Engineer: The target is bS6, a protein of the bacterial small ribosomal subunit. Its site is a face of β-sheet and the helix beside it.

Target sequence: MSTRRLYETTYIINAALEDAEIEESIARISEYIVQHGGTIQELNRWGRRRMAYPIKKKYNGYYVHCIFEAPPSSIPVIDRYLILDDSVLRHLTLQLSERLIEYRTQRMAAPTEQPAEVSAEKAPAEQATQE

Starting nanobody: QVQLQESGGGLVQAGGSLRLSCAAAGRPLSDFMIGWFRQAPGKEREFVGTMLPYGGLTYYADSVKGRFIISRDNAKNTVYLQMNSLKPEDTAVYYCAAEDYNILDGPATVYWGQGTQVTVSS

Backbone model:
């Protein structure tokens, strides 16, 4: 039997879309996750926010955060879908492990420091740079 | 911006329990990654436990796992640290912290409370 692990994905939808189109994109993405072995535990609409840097000359995005359980083999398939979805400007999917959470929490306590290399502990393809 | 205030600290005998509170003014704490930290005299601040935003998944340091429980009351905009089976080694100033949780945009401003003293006597 496949091992199931907990993942989180944050994805940014083009904020210029109307609310109904944004909801349709969220529904489509959620259905794809489920169809490929995912069980969604949380789906959080963070709403329209200014992005840390512009993507394709866009300065605002609609942020969605999803926590789901899935076999690791599902992750490349789901990630590829998010890359190919025209409504999605950028995303990042991480395994939500105790070690990752401890790292983020300890970083919270540290003095503000130089940023770590994003690719150092993440998947080889950073969707933010391709989007 | 959010402003945090811890309360509930005090003197307790080993084996006892305390519940710390971290009340917030301003934005809802459910939007934040919450951290509980502690600092004993002469030691560096150490991680105790954390709660993720929204659904509230929790993670704990090994030294407190099974004894401490983080919970949140969204209506009161307050996070709690229930501390059970206290040991003298748990003596410290306890701090809560809140950070906007966003894996895409990198580190955000972290908001800290002023701390509350917990003293566990043997």
């Amino acid at each position: 039997m496949s091992t199931r692990r907990l993942y989180e994905t944050t994805y940014i939808i083009n904020a210029a879309l109307e609310d109904a189109e944004i909801e349709e994109s969220i529904a489509r993405i959620s259905e794809y996750i489920v169809q490929h072995g995912g069980t969604i535990q949380e789906l959080n609409r963070w709403g329209r926010r200014r992005m840390a840097y512009p993507i394709k000359k866009k300065y605002n995005g609609y942020y969605v955060h999803c926590i789901f359980e899935a076999p690791p083999s599902s992750i490349p398939v789901i990630d590829r879908y998010l890359i190919l979805d025209d409504s999605v400007l950028r995303h990042l999917t991480l395994q939500l492990s105790e070690r990752l959470i401890e790292y983020r929490t300890q970083r919270m306590a540290a003095p503000t420091e130089q940023p770590a290399e994003v690719s150092a502990e993440k998947a080889p393809a950073e969707q933010a740079t391709q989007e | 911006q959010v402003q945090l205030q811890e309360s509930g600290g005090g003197l307790v005998q080993a084996g006892g329990s305390l519940r710390l509170s971290c009340a917030a003014a301003g934005r809802p704490l459910s939007d934040f990654m919450i951290g509980w930290f502690r600092q004993a005299p002469g030691k560096e601040r150490e991680f105790v436990g954390t709660m993720l935003p929204y659904g509230g998944l929790t993670y704990y340091a090994d030294s407190v796992k099974g004894r401490f429980i983080i919970s949140r009351d969204n209506a009161k905009n307050t996070v709690y640290l229930q501390m059970n089976s206290l040991k003298p080694e748990d003596t410290a100033v306890y701090y809560c912290a809140a950070e906007d949780y966003n894996i895409l945009d990198g580190p955000a401003t972290v908001y800290w409370g002023q701390g509350t003293q917990v003293t566990v006597s043997s």

How do they meet?

Analyst: The nanobody's CDR2 and CDR3 cover the sheet, while CDR1 and the framework meet the helix. Numbering runs sequentially along each chain, without an antibody scheme. All structures and binding effects here are computed from models, not measured. Each step mutates the incumbent, the best design so far.

Engineer: Is there any binding penalty from Y54G+E99L+V110N?

Analyst: None; the prediction is a bonus, and this becomes the incumbent. In CDR3, Glu99 touched only the target's Met108, whereas Leu99 also lies against Arg104 and Arg107, whose long stems suit a hydrophobic partner. Binder Asn110 keeps valine's contact with Met108 and adds hydrogen bonds to the target's Thr112 and the backbone of Met108 and Ala110. In CDR2, removing Tyr54 gives up a hydrogen bond to target Trp46, but the pose shifts: binder Pro53 reaches target His65, and binder Asp31 pairs with target Arg49. This step cannot divide the credit.

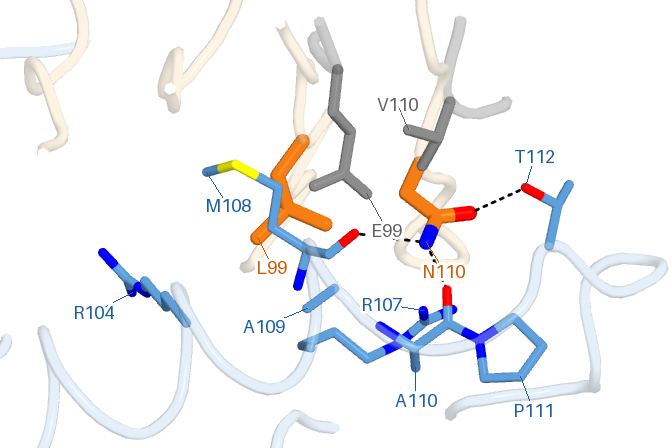
V110N and E99L near target Arg104, Arg107, Met108 and Thr112, with old side chains gray, new ones orange and target residues blue. Dashes in these pictures mark polar contacts in a single prediction; some don't hold up in repeat predictions, and the text doesn't count them.

Engineer: Does G54K sacrifice binding strength?

Analyst: Yes, predicted strength falls. Gly54 only grazes the target's Glu42 and Asn44. Lysine rests against Glu42 without forming a salt bridge, and binder Pro53 leaves target His65. A side chain here may disturb how the loop sits.

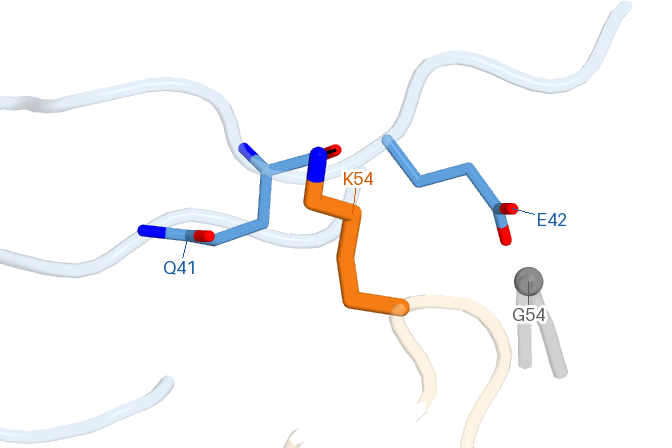
G54K beside target Gln41 and Glu42, with the old binder overlaid on the new pose.

Engineer: Is G54Y, restoring the original residue, a favourable change?

Analyst: No, it is predicted to be very unfavourable. Tyrosine reaches the target's Asn44 and Trp46 and hydrogen-bonds to Arg49, far more than glycine does. Yet the binder's Pro53, Gly56 and Leu57 lose their respective holds on target His65, Glu42 and Leu6. Glycine's value seems to lie in letting its neighbours settle.

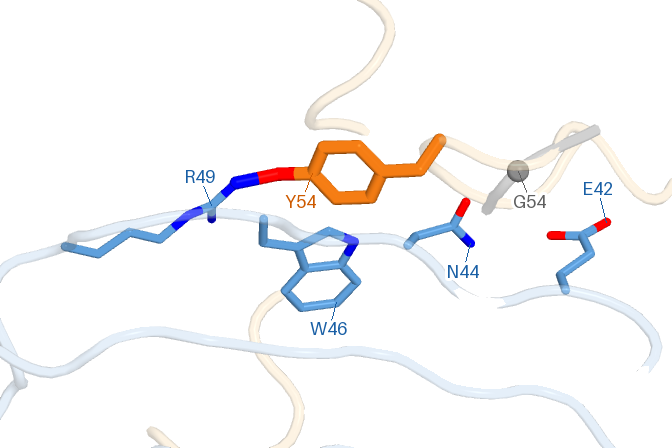
G54Y among target Glu42, Asn44, Trp46 and Arg49.

Engineer: Relative to the incumbent, would G56A raise or lower binding?

Analyst: Raise it, according to the prediction, so Ala56 is carried forward. This CDR2 residue keeps glycine's backbone hydrogen bond to target Glu42 and now also nestles against that residue, while binder Asn102 gains contact with target Trp46. The methyl group plausibly fills a small gap and steadies the loop.

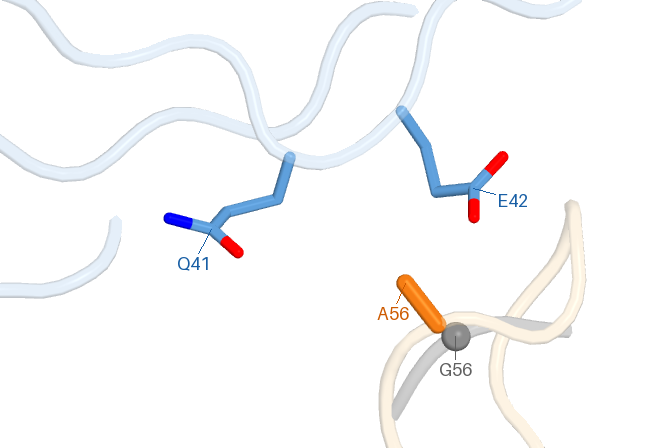
G56A beside target Gln41 and Glu42.

Engineer: Does the L99S variant bind more tightly or more loosely?

Analyst: More loosely, in the model. Serine keeps the target's Met108 but loses Arg104 and Arg107. CDR2 gains backbone hydrogen bonds to target Glu42, while those to Asn44, Arg90 and Arg107 disappear. Leucine's nonpolar reach along the helix appears to matter.

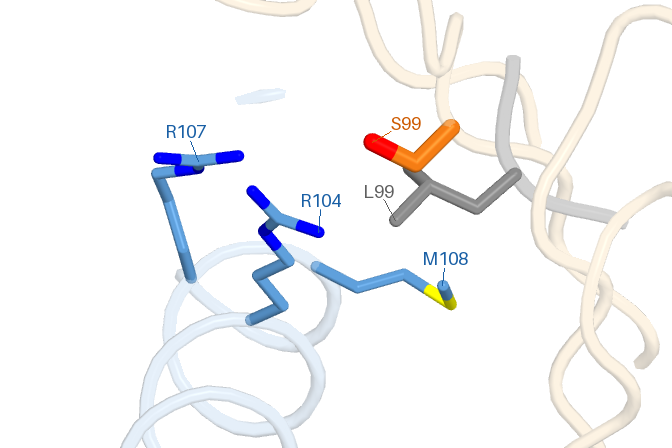
L99S facing target Arg104, Arg107 and Met108.

Engineer: Would you expect G54I to help the binder engage the target?

Analyst: No, it should hinder engagement badly. Isoleucine makes closer contact than glycine with target Glu42, including a backbone hydrogen bond. However, binder Pro53 loses target Asn44 and His65, and binder Ser30 loses its bond to target Trp46. The branched side chain probably unseats the loop.

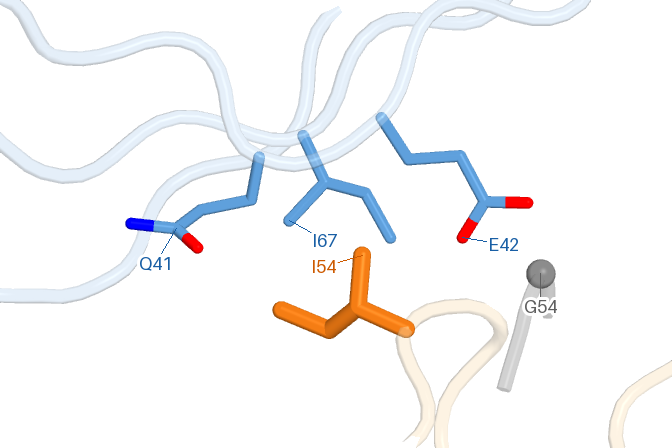
G54I near target Gln41, Glu42 and Ile67, with the old binder overlaid on the new pose.

Engineer: Any penalty from G54Q+G55N+D100P?

Analyst: Yes, a large predicted penalty. Like the glycines they replace, Gln54 and Asn55 merely brush the target, now around Gln41. Pro100 loses aspartate's faint contact with target Arg49. Binder Leu52 moves from target Ile67 to Ile101, and Pro53 again loses its partners. Reduced flexibility in either loop could be responsible.

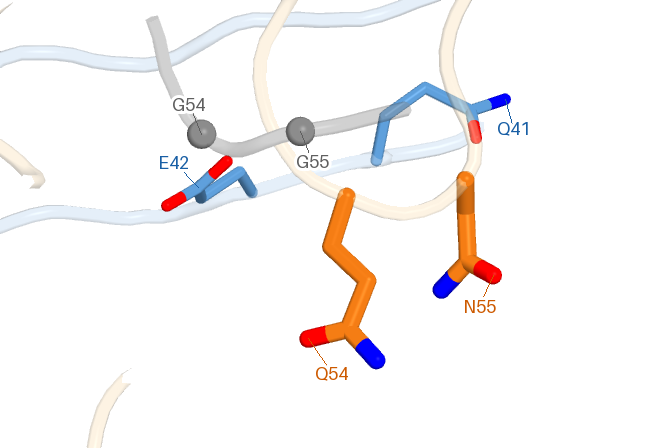
G54Q and G55N near target Gln41 and Glu42, with the old binder overlaid on the new pose.

Engineer: Does M33Y+P53H+P107N sacrifice strength?

Analyst: Yes, a great deal of predicted strength. In CDR1, Tyr33 hydrogen-bonds to target Glu8 and Arg104 but abandons methionine's contact with Met108. His53 touches target Trp46 and His65 without proline's backbone bond to Asn44, and Asn107 loses proline's contact with target Ala116. Binder Tyr101 also loses its bond to Glu8, so the new polar contacts may only displace existing ones.

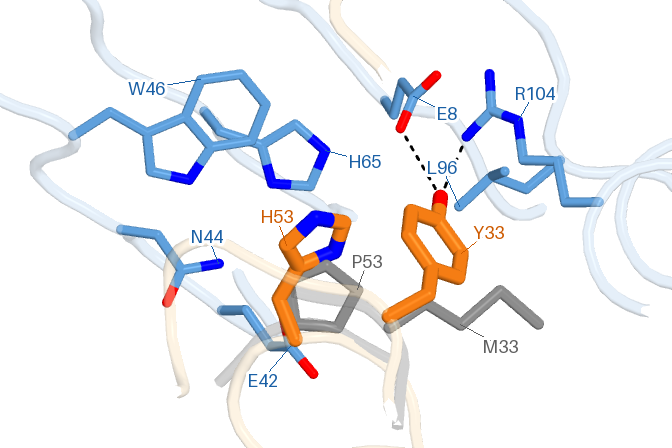
M33Y and P53H near target Glu8, Asn44, Trp46, His65 and Arg104.

Engineer: Is L57W+G106T+N110A favourable?

Analyst: No, the model finds it strongly unfavourable. Ala110 still touches target Met108 but has no amide to sustain asparagine's hydrogen bonds at the helix end. Trp57 keeps target Leu6 and trades Ile67 for Gln41. Thr106, like glycine, makes no lasting contact. The lost bonds are a plausible cause, though Asn110 is not tested alone.

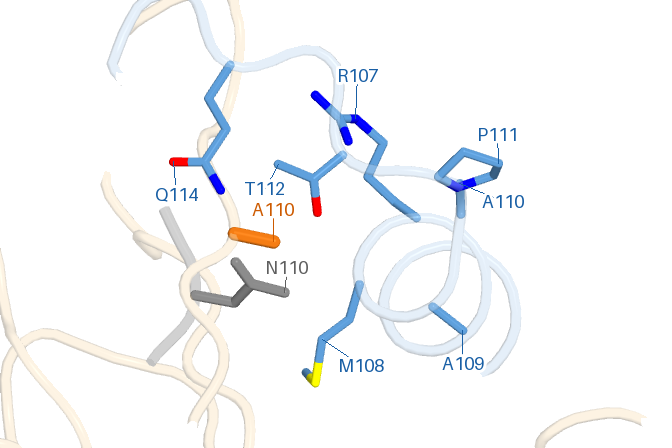
N110A beside target Met108, Ala110 and Thr112.

Engineer: Would G54D+Y101F+N110D raise or lower binding?

Analyst: Lower it sharply, by the prediction. The model cannot place this binder reliably, so contacts offer no explanation. Chemically, Phe101 lacks the hydroxyl for bonding to target Glu8, Asp110 cannot donate side-chain hydrogen bonds as asparagine does, and Asp54 could bring negative charge near target Glu42. These remain conjectures.

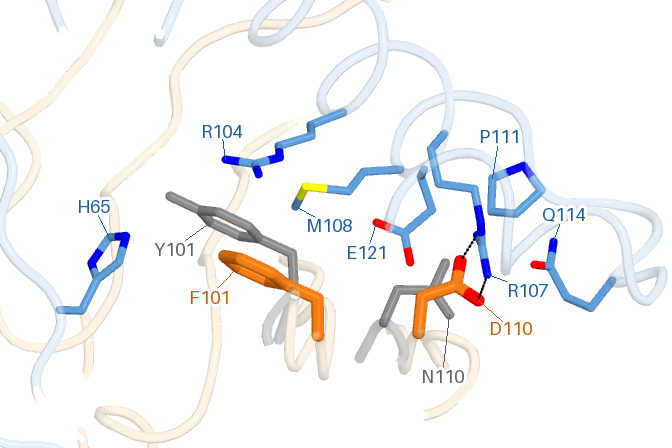
N110D and Y101F with target His65, Arg104, Arg107 and Met108.

Engineer: Does G55S+Y59W+L104F bind more tightly or more loosely?

Analyst: Much more loosely, as modelled. Binder Leu104 sits on the sheet among target Thr10, Ile12, Arg90 and Leu92. Phenylalanine adds Tyr63 and His91 but loses the backbone bond to Arg90. Trp59 meets target Ile101 as tyrosine did. Ser55 moves against target Glu42, while binder Ala56 loses its hold there. The extra bulk seems to cost existing contacts.

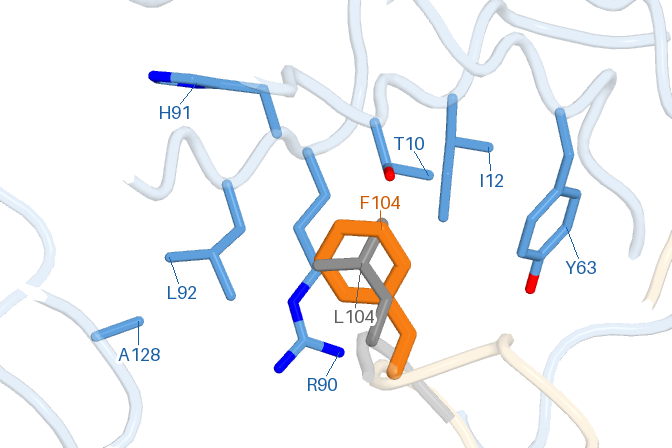
L104F among target Thr10, Ile12, Tyr63, Arg90, His91 and Leu92.

Engineer: Should L52M+G54S+D105E help engagement?

Analyst: No, it is expected to hinder it severely. Met52 leaves target Ile67 for Leu96 and Ile101. Ser54 engages target Glu42 and Ile67, while binder Pro53 loses its bond to target Asn44. Glu105 keeps aspartate's hydrogen bond to target Tyr63 but loses the one to the backbone of target Ala52, perhaps because it is too long.

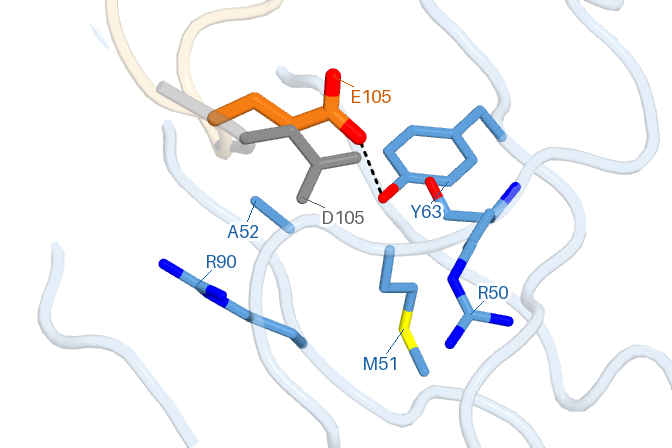
D105E near target Ala52, Tyr63 and Arg90.

Engineer: Any penalty from G54P?

Analyst: Yes, the computed penalty is heavy. Proline hardly reaches target Glu42, while binder Leu52 loses target Ile67 and Pro53 loses Asn44 and His65. Its rigid ring probably forbids a backbone shape that glycine permits.

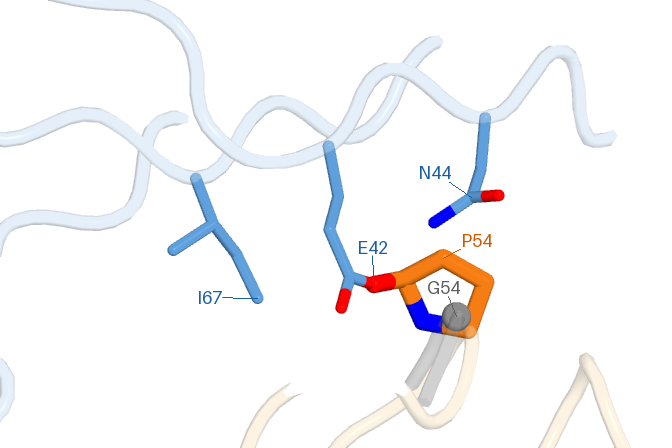
G54P near target Glu42, Asn44 and Ile67.

Engineer: Does G54I+N102L+L104T sacrifice strength?

Analyst: Yes, predicted strength drops steeply. Ile54 again engages target Glu42 as binder Pro53 loses target Asn44. Leu102 adds target Arg49 to asparagine's Trp46 and Tyr63. The shorter Thr104 keeps target Leu92 and the backbone bond to Arg90 but leaves Thr10 and Ile12. G54I alone is already very costly, so the other mutations are hard to judge.

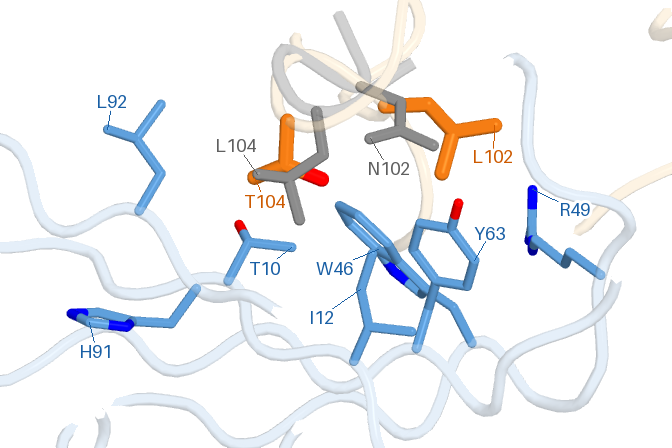
L104T and N102L near target Thr10, Ile12, Trp46, Arg49, Tyr63 and Leu92.

Engineer: Is G54K favourable now that the incumbent has Ala56?

Analyst: No, it is predicted to be highly unfavourable. Lysine replaces glycine's light touch with hydrogen bonds to target Glu42, Leu43 and Asn44. But binder Pro53 loses Asn44 and His65, and binder Tyr101 loses target Glu8. Even a well-connected residue here apparently cannot make up for displacing the others.

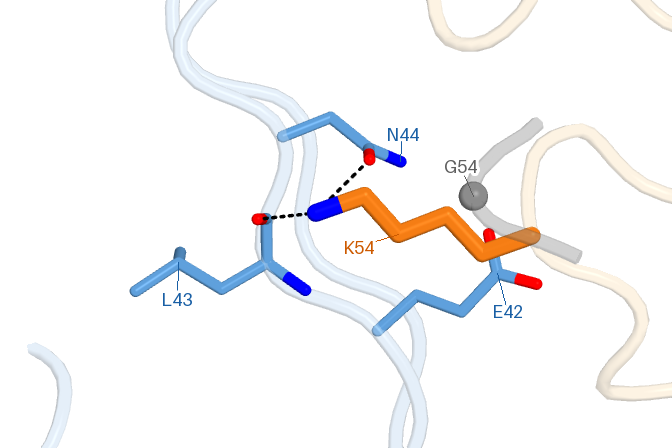
G54K beside target Glu42, Leu43 and Asn44.

Engineer: Would Y101A+I103V raise or lower binding?

Analyst: Raise it, the model suggests, and this becomes the incumbent. Ala101 gives up tyrosine's bond to target Glu8 and contact with Arg104, touching Trp46 instead. Val103 only skims target Leu92 and Leu94, where isoleucine sat firmly. Backbone bonds to target Arg90 and Arg107 also vanish. The contacts do not explain the gain; smaller side chains might ease crowding in CDR3, but neither mutation is tested alone.

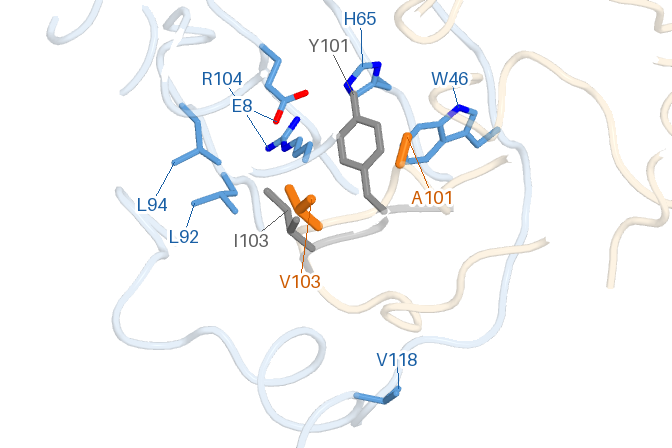
I103V and Y101A near target Glu8, Trp46, Leu92, Leu94 and Arg104.

Engineer: Does V103Y+L104Q bind more tightly or more loosely?

Analyst: More loosely, according to the prediction. Tyr103 leans on target Arg104, which valine scarcely reached. Gln104 retains leucine's contacts and adds hydrogen bonds to target Arg90 and the Thr10 backbone. Binder Asp105 gains a salt bridge to Arg90 but loses its bond to target Ala52, and binder Pro53 loses target Asn44. Burying an amide beside target Ile12 and Leu92 may cost more than its bonds return.

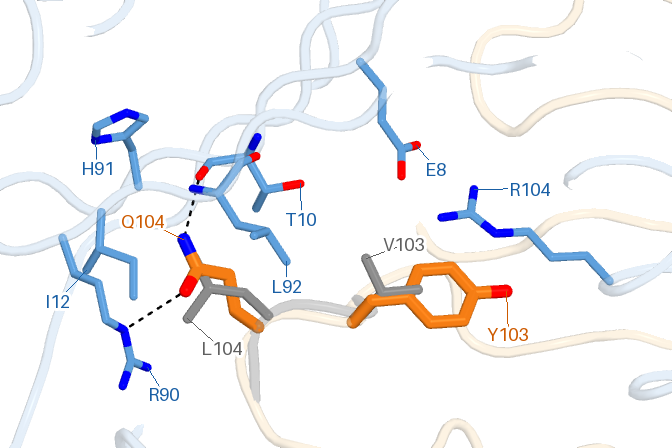
L104Q and V103Y near target Thr10, Ile12, Arg90, Leu92 and Arg104.

Engineer: Which design is best overall?

Analyst: The one carrying Y54G+G56A+E99L+Y101A+I103V+V110N. It is predicted to bind far better than the start, with a confidently modelled interface.

Final nanobody: QVQLQESGGGLVQAGGSLRLSCAAAGRPLSDFMIGWFRQAPGKEREFVGTMLPGGALTYYADSVKGRFIISRDNAKNTVYLQMNSLKPEDTAVYYCAALDANVLDGPATNYWGQGTQVTVSS

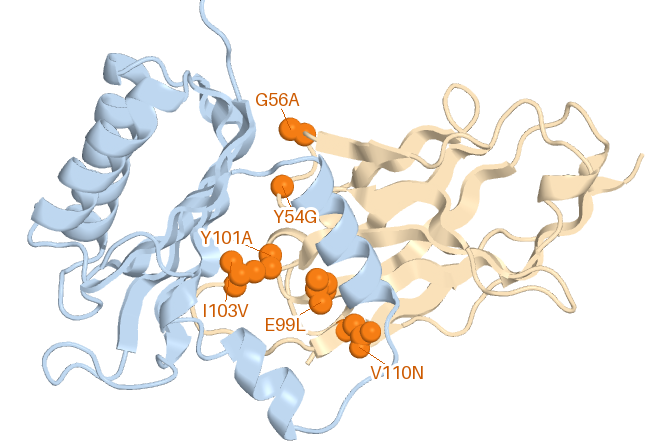
The final complex, with the target pale blue, the binder pale orange and side chains that differ from the start as orange spheres.

Engineer: So what does this target want from a binder?

Analyst: Along the target's helix, the predictions favour nonpolar cover. Binder Leu99 spans Arg104, Arg107 and Met108, supported by the binder's Met33, Phe37, Phe47, Tyr59 and Trp112. At the helix end, binder Asn110 offers an amide to the target backbone.

On the sheet, they favour a compact CDR2. Gly54 appears to let Pro53 meet target Asn44 and His65, while Ala56 fits against target Glu42, and Leu52 and Leu57 touch target Ile67 and Leu6. In CDR3, the best design pairs small residues at 101 and 103 with Asn102 against target Trp46, Leu104 on the patch around target Ile12 and Leu92, and a short Asp105 bonded to target Ala52 and Tyr63. The evidence for these CDR3 choices comes only from combined mutations.

The predictions argue most clearly against replacing Gly54, and also against a small polar residue at 99. More broadly, they disfavour bulk or new hydrogen bonds that come at the expense of neighbouring contacts.